A binder for this site on a cyanobacterial thioesterase had to fit a surface that offered little continuous nonpolar area. A few hydrophobic side chains lay scattered among glutamates, lysines and small polar residues on helices, strands and loops, so covering the former meant also accommodating the latter. The binder was a nanobody (VHH), and a script chose its mutations, each trial starting from the running best. All structures and binding outcomes described here were computed, and none was measured.

Target sequence: MNQEKLLPFETSLSLVVRTYDIDFAGIVSNIVFIRWLEDLRCEILVNHLSIADQLQNGIAPLLIQTKIDYKKSITMTDKPMGTMWISKLKAFKWFVNAEIAIDGIVMATAEQTGCFIDLTTRRPVPVPAELQQKYLEYDQI

Starting nanobody sequence: DVQLVESGGGLVQPGGSLRLSCAASESIFTFNNMAWYRQGPGEQRELVAVIKSNGVPLYADSVKGRFTISRDNAKNMVYLLMSNLRPEDTAVYYCNRPAGDPWGQGTQVTVSS

A model of the two together, with the target as the first chain:
Amino acid sequence: MNQEKLLPFETSLSLVVRTYDIDFAGIVSNIVFIRWLEDLRCEILVNHLSIADQLQNGIAPLLIQTKIDYKKSITMTDKPMGTMWISKLKAFKWFVNAEIAIDGIVMATAEQTGCFIDLTTRRPVPVPAELQQKYLEYDQI
Amino acid sequence: DVQLVESGGGLVQPGGSLRLSCAASESIFTFNNMAWYRQGPGEQRELVAVIKSNGVPLYADSVKGRFTISRDNAKNMVYLLMSNLRPEDTAVYYCNRPAGDPWGQGTQVTVSS
Repeated sequence: MNQEKLLPFETSLSLVVRTYDIDFAGIVSNIVFIRWLEDLRCEILVNHLSIADQLQNGIAPLLIQTKIDYKKSITMTDKPMGTMWISKLKAFKWFVNAEIAIDGIVMATAEQTGCFIDLTTRRPVPVPAELQQKYLEYDQI
Repeated sequence: DVQLVESGGGLVQPGGSLRLSCAASESIFTFNNMAWYRQGPGEQRELVAVIKSNGVPLYADSVKGRFTISRDNAKNMVYLLMSNLRPEDTAVYYCNRPAGDPWGQGTQVTVSS
């Protein structure tokens, strides 16, 4: 899919297929895609709200929902690339979209929704203002 | 951990050209979209151009057709070729990942007759 715009917080990772990721059918297990999505979410935040910042502020993201569309199987010798971006930020919810592709061919797509919580009370808190401000910057292109 | 160093700025006359360079201390460019921003006197920093990790360039309307962004992942370099420069292009130019932190020192471009 050609993208002629910059998606908010767009981040890519080379994903590693390991021997224990392969199920009895000889393809990457569906559960592995959940782990890859978590790796992408962590990478989005690494330079914007680090784990150290989250701990200092006493907050963390909490995943609420995952939707994955498995389009094509991935095998042991494949070198997939994951790409994720923030598709929407609301006052209390974040939304991300992801694609997992091999050589430009989309193998899976995903949507995830979550919030931020206070680590002590475990109650929802607003999406951090720093992320909201940076999200708005992407409208310039 | 990663340091970004901008260079290549200077004083040019209207209609002139400059080539800006961005060097990184580590191999971060291969997987990341990279961008050039600029900040004029008394203005907020604005996004000028993006080079996606797949090589696709994007440009702000104000510079489209005049500026060219490129990358050399083997050298950990991103470039901005600026042509047909105008006084309103006067700014400190910075490179970074889009909406990234921290920022380098930037490189001053001054277009003056």

Residues were numbered sequentially along each chain, not by an antibody scheme. In the starting model, CDR1 of the nanobody reached target L6, E10, S14 and M81, while CDR2 lay along target E4, K5, L6 and E10. CDR3 met target N47, H48, K134 and Y138, and binder framework residue L47 rested against the target's terminal I141.

## Trial 1: P98Q/D101L

P98Q/D101L changed two residues in CDR3. Binder P98 had packed against target L6 and Y138, with a hydrogen bond from its backbone to Y138, and binder D101 had formed a salt bridge with target K134. The model output was impaired binding, and the pair was discarded. The variant could not be placed reliably. Loss of the proline's rigid nonpolar ring, loss of the charge pair, or both could have been responsible.

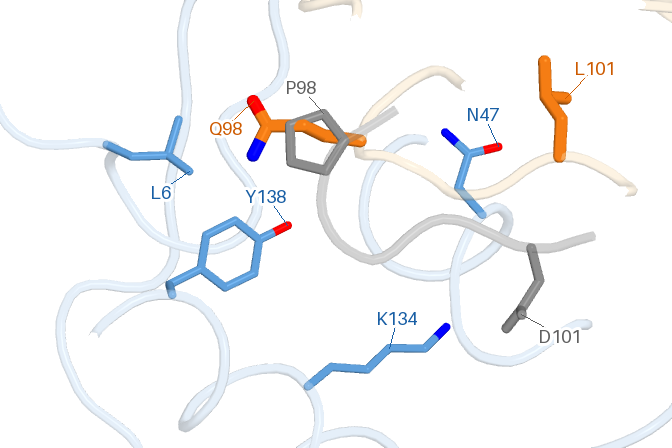
P98Q/D101L, with old side chains in gray, new ones in orange, and target L6, N47, K134 and Y138 in blue. Each close-up shows one of several predicted models, with close polar atoms joined by dashes; some don't hold up in repeat predictions, and the text doesn't count them.

## Trial 2: A99S

A99S added a hydroxyl to a CDR3 alanine that had touched target K134 and Y138 and hydrogen-bonded through its backbone to H48. The variant and the running best were predicted to bind about equally, so alanine stayed. Binder S99 kept the backbone bond but lost the packing, while binder R97 gained a salt bridge to target E43. These changes may have offset each other.

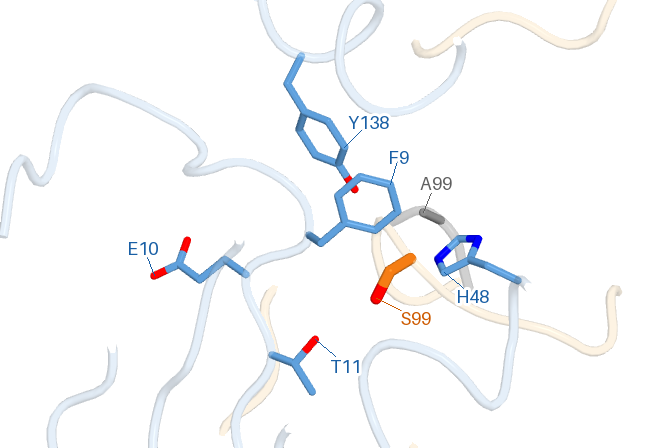
A99S near target H48 and Y138, with the old binder superposed on the new pose.

## Trial 3: K52N

K52N shortened and neutralized a CDR2 lysine that had formed a salt bridge with target E10 and a hydrogen bond to the backbone of target K5. Following this mutation, the complex was predicted to be less stable, and lysine was retained. No dependable pose emerged, but asparagine probably lacked both the reach and the charge to serve the same partners.

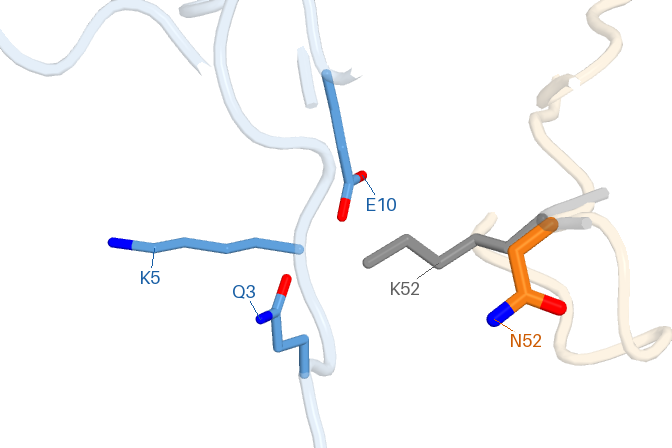
K52N near target Q3, K5 and E10, with the variant superposed on the earlier design's pose.

## Trial 4: A99Y

A99Y put a large aromatic residue where the binder's alanine had contacted target H48, K134 and Y138. The model indicated essentially unaltered binding, and the mutation was not kept. Binder Y99 lay against target K134, E137 and Y138, hydrogen-bonded to the backbone of E137, and used its own backbone to bond with H48 and K134. The position apparently had room for a large residue, although the added contacts brought no evident benefit.

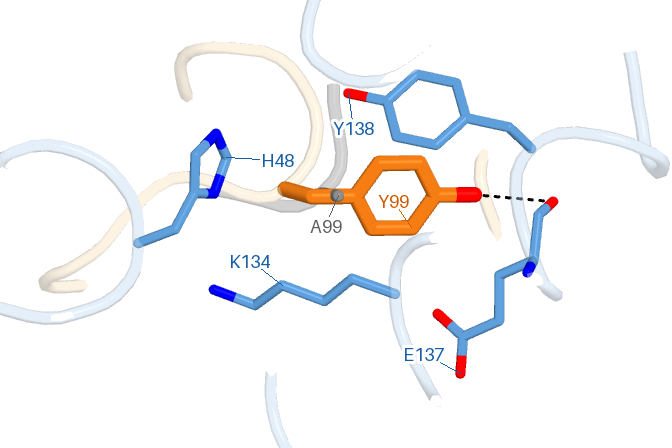
A99Y with target H48, K134, E137 and Y138.

## Trial 5: R97M/A99Y

R97M/A99Y combined that tyrosine with replacement of a CDR3 arginine that had packed against and hydrogen-bonded to target N47. Compared with the running best, the variant was expected to bind about the same, and neither mutation was adopted. Binder M97 still touched N47 but made no hydrogen bond, and Y99 again lay against target E137 and Y138. A long neutral side chain thus seemed an adequate substitute at position 97, at least alongside Y99.

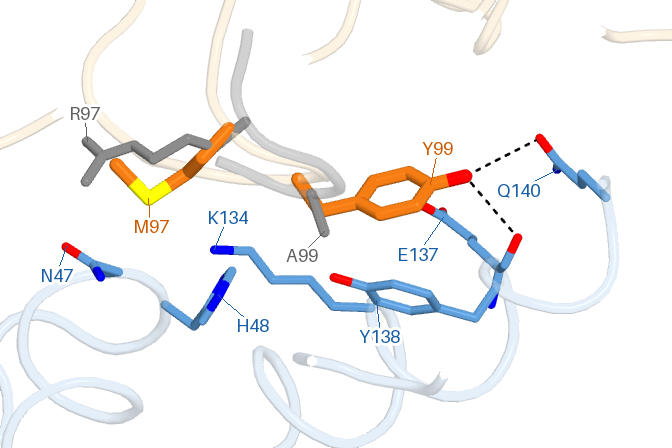
R97M/A99Y with target N47, H48, K134, E137 and Y138.

## Trial 6: V56S

V56S placed a small polar residue in CDR2, where valine had only grazed target Q3. The resulting complex was computed to be less stable, and the starting design remained the running best. The variant's pose was uncertain, and so marginal a contact did not readily explain the loss. The β-branched valine may have helped to hold the shape of CDR2.

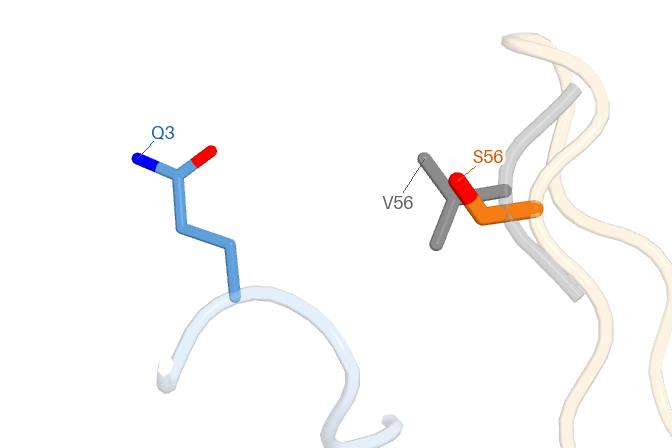
V56S with target Q3.

## Trial 7: S53Y/V56I

S53Y/V56I enlarged two CDR2 residues that had made only glancing contact, binder S53 with target S12 and binder V56 with target Q3. The model reported improved binding, and this variant became the running best. Y53 now packed against S12, and I56 against Q3. The larger side chains plausibly closed gaps at the interface, although their separate contributions were not resolved.

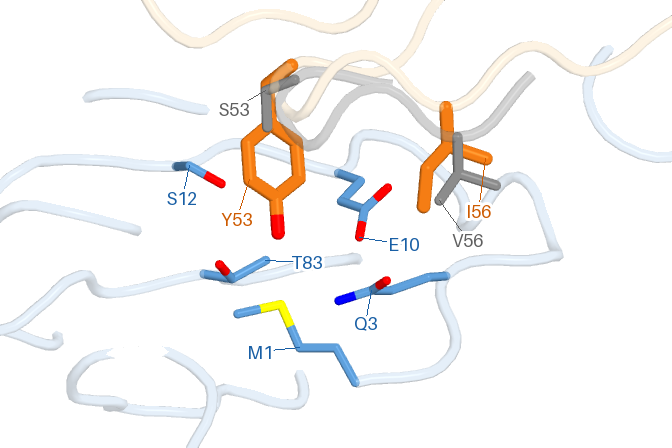
S53Y/V56I with target Q3, E10, S12 and T83.

## Trial 8: L58F

L58F introduced an aromatic ring at a CDR2 leucine that had nestled against target E4, K5 and L6. Relative to the running best, the variant was predicted to bind far more weakly, and it was dropped. No trustworthy pose was obtained. Leucine probably fitted this stretch closely enough that a larger, flat ring could not be accommodated.

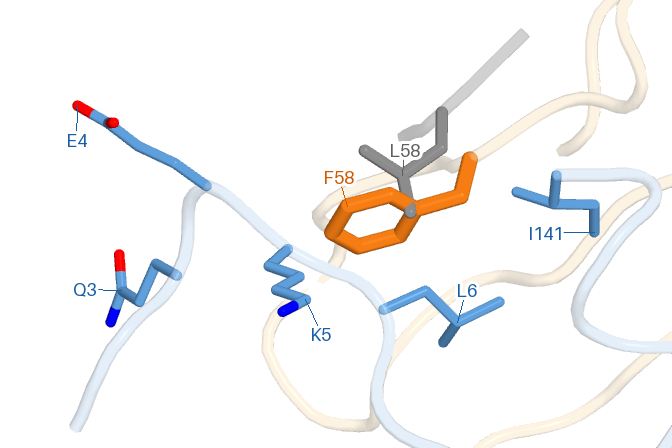
L58F with target E4, K5, L6 and I141.

## Trial 9: N33H

N33H replaced a CDR1 asparagine that had hydrogen-bonded to target E10. After the mutation, the modelled complex was much less stable, leaving the running best unchanged. The new contacts could not be assigned. Histidine can also donate a hydrogen bond, so the bulk or geometry of its ring was a likely difficulty.

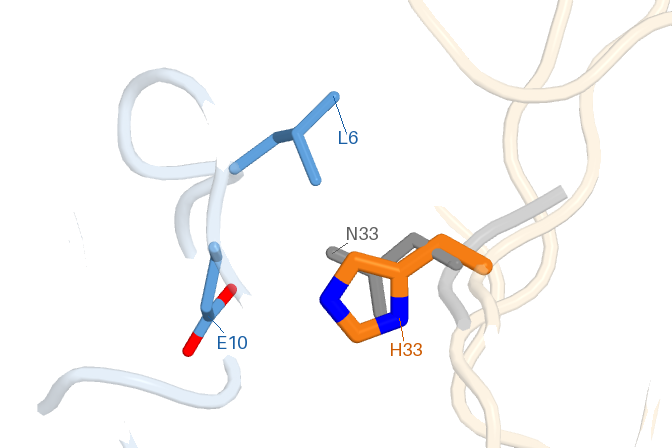
N33H with target L6 and E10.

## Trial 10: F31S

F31S removed a CDR1 aromatic ring that, in the running best, had rested on target S12. The computed result was improved binding, and the mutation was carried forward. Binder S31 also touched S12, so the contacts did not account for the gain. A small hydroxyl-bearing residue may have suited these polar surroundings better than a bulky hydrophobic one.

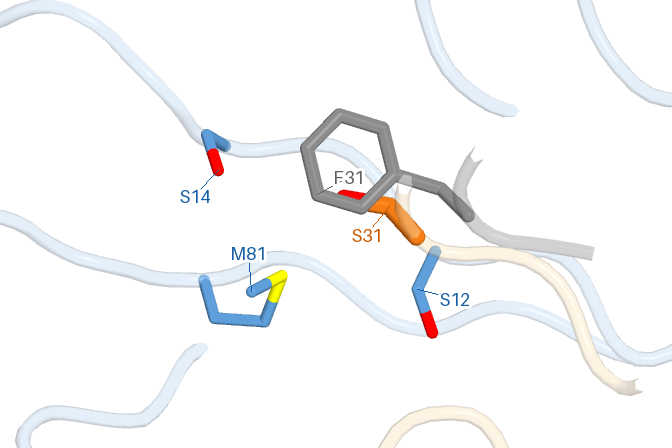
F31S with target S12, S14 and M81.

## Trial 11: A99K

A99K placed a long cationic side chain in CDR3, where alanine had touched target K134 and Y138 and made a backbone hydrogen bond to H48. Against the running best, the variant was predicted to bind far more tightly, and it took over that role.

Binder K99 packed along target K134, E137 and Y138 and hydrogen-bonded to the backbone of E137. Elsewhere, binder S31 gained packing and a hydrogen bond with target E43, and binder framework Y37 bonded to target D139. The bond to H48 was lost, as were the hydrogen bonds from binder Y53 and P98 to target T83 and Y138, respectively, and the salt bridge from binder D101 to target K134. Tyrosine had reached the same neighbours without benefit in an earlier background. The gain might therefore have come from positive charge near the acidic E137 and D139, although K99 formed no salt bridge, or from the wider rearrangement.

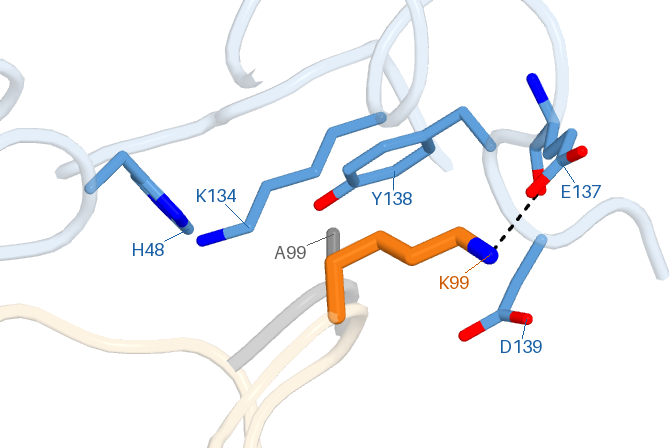
A99K with target H48, K134, E137, Y138 and D139.

## Trial 12: T30R/K99S

T30R/K99S added a positive charge to CDR1 and removed one from CDR3. Binder T30 had scarcely reached target E43, whereas K99 had engaged target K134, E137 and Y138. With both mutations, the complex was predicted to be about equally stable, and neither was retained. Binder R30 formed a salt bridge with E43, while S99 touched Y138 and hydrogen-bonded with target D139. Binder Y53 lost a hydrogen bond to target S14, and binder A60 lost contact with target I141. The new interactions may have compensated for the missing lysine.

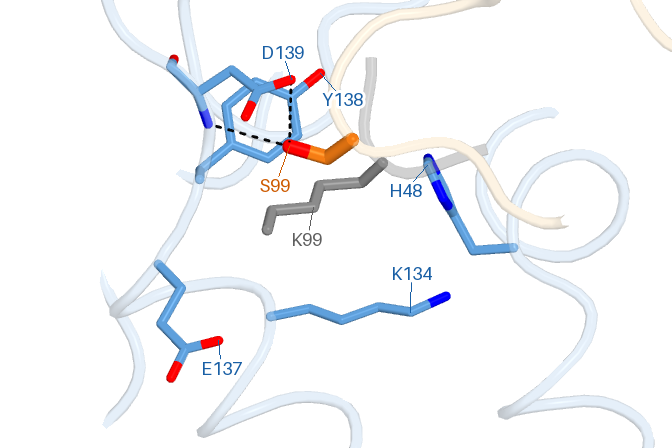
The K99S mutation with target K134, E137, Y138 and D139.

## Trial 13: S31P

S31P altered a CDR1 serine that had shared a backbone-to-backbone hydrogen bond with target S12 and had both touched and hydrogen-bonded to target E43. The model output was severely impaired binding, so serine stayed. No reliable pose was found. Proline lacks both a backbone NH and a hydroxyl and restricts the loop, any of which could have disrupted these contacts.

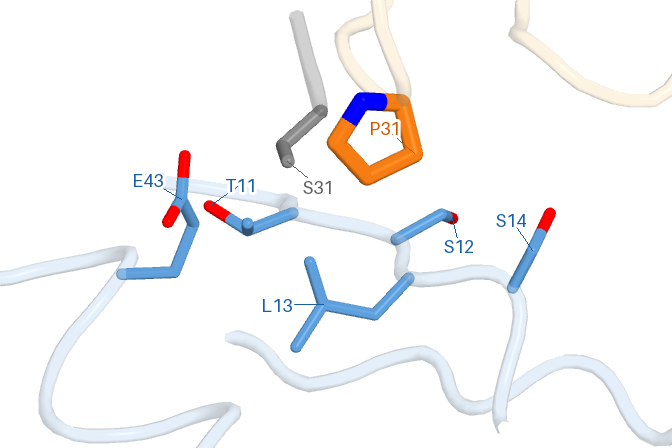
S31P with target T11, S12, L13, S14 and E43.

## Trial 14: S31V/R97S

S31V/R97S replaced the binder serine that had bonded to target S12 and E43, together with the CDR3 arginine that had packed against target N47 and bonded to its side chain and backbone. The variant was expected to bind much more weakly than the running best and was set aside. Its placement was uncertain. Valine offered no hydroxyl to E43, and serine at position 97 was probably too short to cover N47, but neither effect was isolated.

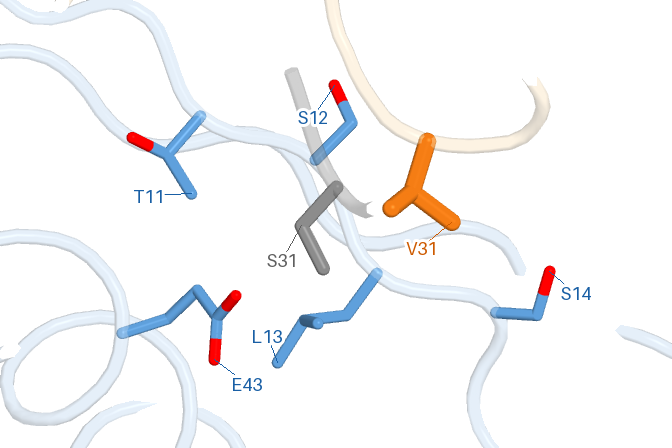
The S31V mutation with target S12, S14 and E43.

## Trial 15: N33V

N33V exchanged the CDR1 asparagine that had hydrogen-bonded to target E10 for a compact nonpolar residue. Following the mutation, the computed complex was more stable, and the variant became the running best. Binder V33 packed against E10 without a hydrogen bond. Together with N33H, this suggested that fit mattered more than polarity here, perhaps because binder K52 already provided a partner for the carboxylate.

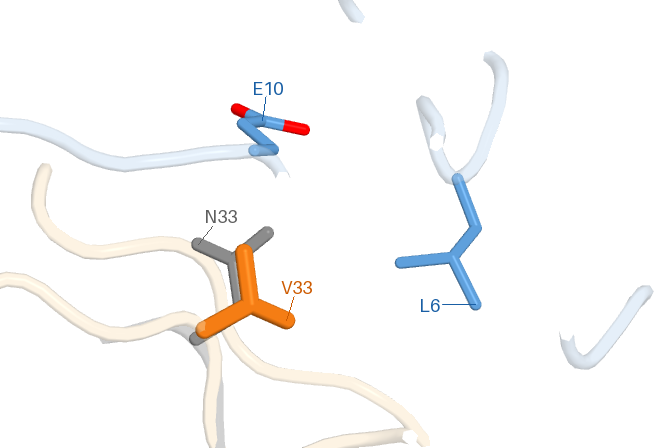
N33V with target L6 and E10.

## Trial 16: K52Q

K52Q neutralized the CDR2 lysine, which by then had hydrogen-bonded to the backbones of target N2 and K5, packed against Q3 and E10, and kept its salt bridge with E10. The model indicated greatly impaired binding, and lysine was retained. The variant had no well-defined pose. Since neither glutamine nor asparagine had substituted successfully, the charged amine at the end of a long chain was probably the important feature.

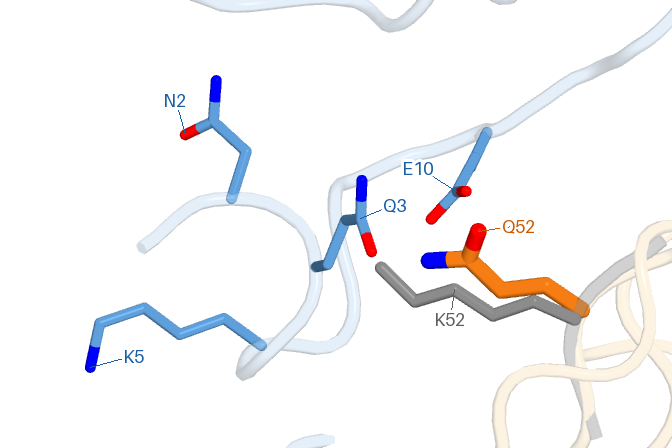
K52Q near target N2, Q3, K5 and E10, with the variant superposed on the earlier design's pose.

## Trial 17: S31G/K99S

S31G/K99S trimmed residues in CDR1 and CDR3. Binder S31 had hydrogen-bonded to target S12, E43 and N47, and K99 had lain along target K134, E137 and Y138. Compared with the running best, the variant was predicted to bind far more weakly, and it was not adopted.

Binder G31 kept only the backbone bond to S12, and S99 touched only K134, bonding to its backbone. Binder Y37 lost its contacts with target D139 and binder N54 parted from target M81, although V33 gained contact with target L6. K99S had been tolerated alongside T30R, so the loss could have reflected glycine's flexibility and missing hydroxyl, uncompensated removal of the lysine, or both.

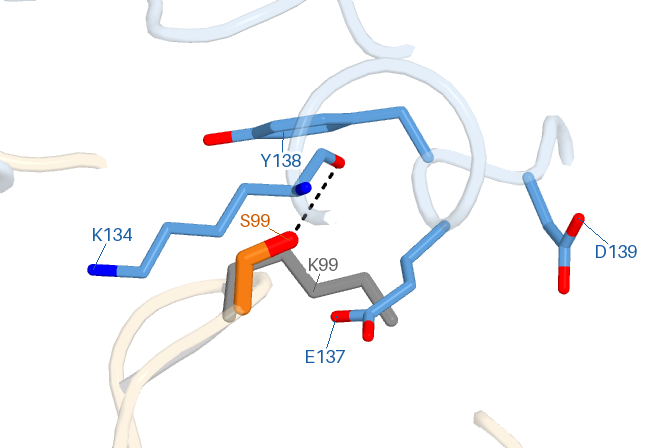
The K99S mutation with target K134, E137, Y138 and D139.

## Trial 18: L58R/P98R

L58R/P98R introduced arginines into CDR2 and CDR3. Binder L58 had packed against target E4, K5, L6 and I141, and binder P98 against target L6 and Y138. The mutated complex was predicted to be much less stable, and the pair was discarded. No credible pose was available. Both original residues had covered L6, where long charged side chains were probably ill suited, although either mutation could have dominated.

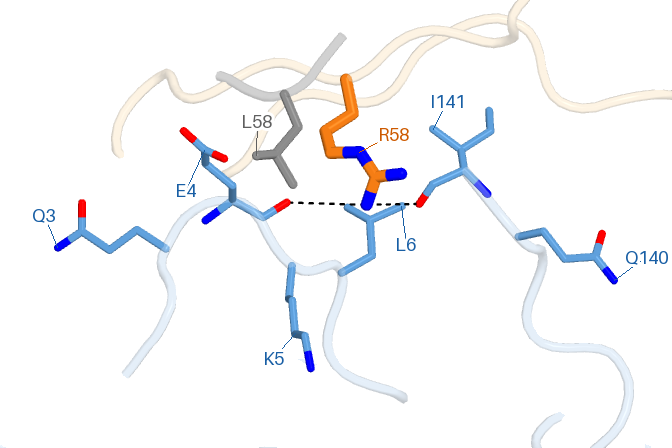
The L58R mutation with target E4, K5, L6 and I141.

## Final design and site preferences

The best design overall came from trial 15, carried F31S/N33V/S53Y/V56I/A99K, and was predicted to bind far better than the starting nanobody. Its interface was modelled with confidence.

Final nanobody sequence: DVQLVESGGGLVQPGGSLRLSCAASESIFTSNVMAWYRQGPGEQRELVAVIKYNGIPLYADSVKGRFTISRDNAKNMVYLLMSNLRPEDTAVYYCNRPKGDPWGQGTQVTVSS

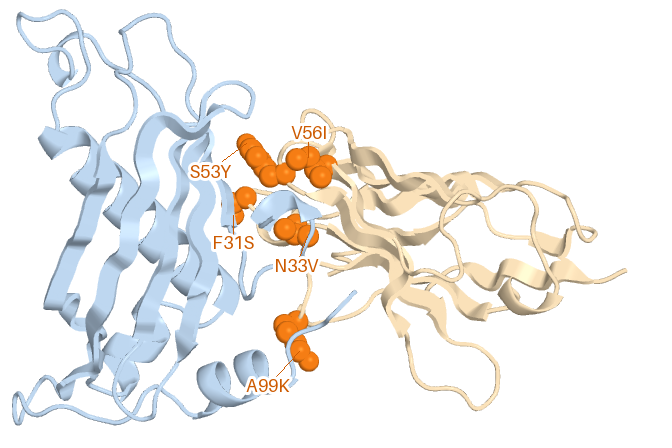
The final complex, with the target in pale blue, the binder in pale orange, and side chains that differ from the start as orange spheres.

Along the target's N-terminal stretch, the predictions favored lysine at binder position 52 to pair with target E10 and the nearby backbone, and a compact valine at 33. They also favored moderately sized nonpolar residues over target L6 and I141, notably leucine at 58. Binder L47, V50 and P98 completed that cover, although none was tested alone. Binder Y53 and I56 were favored as a pair, reaching target S12, S14, M81 and Q3.

Across the rest of the site, the predictions favored serine at binder position 31, bonded to target S12, E43 and N47, and lysine at 99, lying along target K134, E137 and Y138. Position 97 covered target N47 with arginine and, in one double mutant, tolerated methionine.

The predictions argued against neutral amides at binder position 52, phenylalanine at 58, histidine at 33, proline at 31 and serine at 56. On the weaker evidence of paired mutations, they also disfavored valine or glycine at 31, serine at 97, leucine at 101, and polar or charged replacements for the binder residues at 58 and 98 that covered target L6.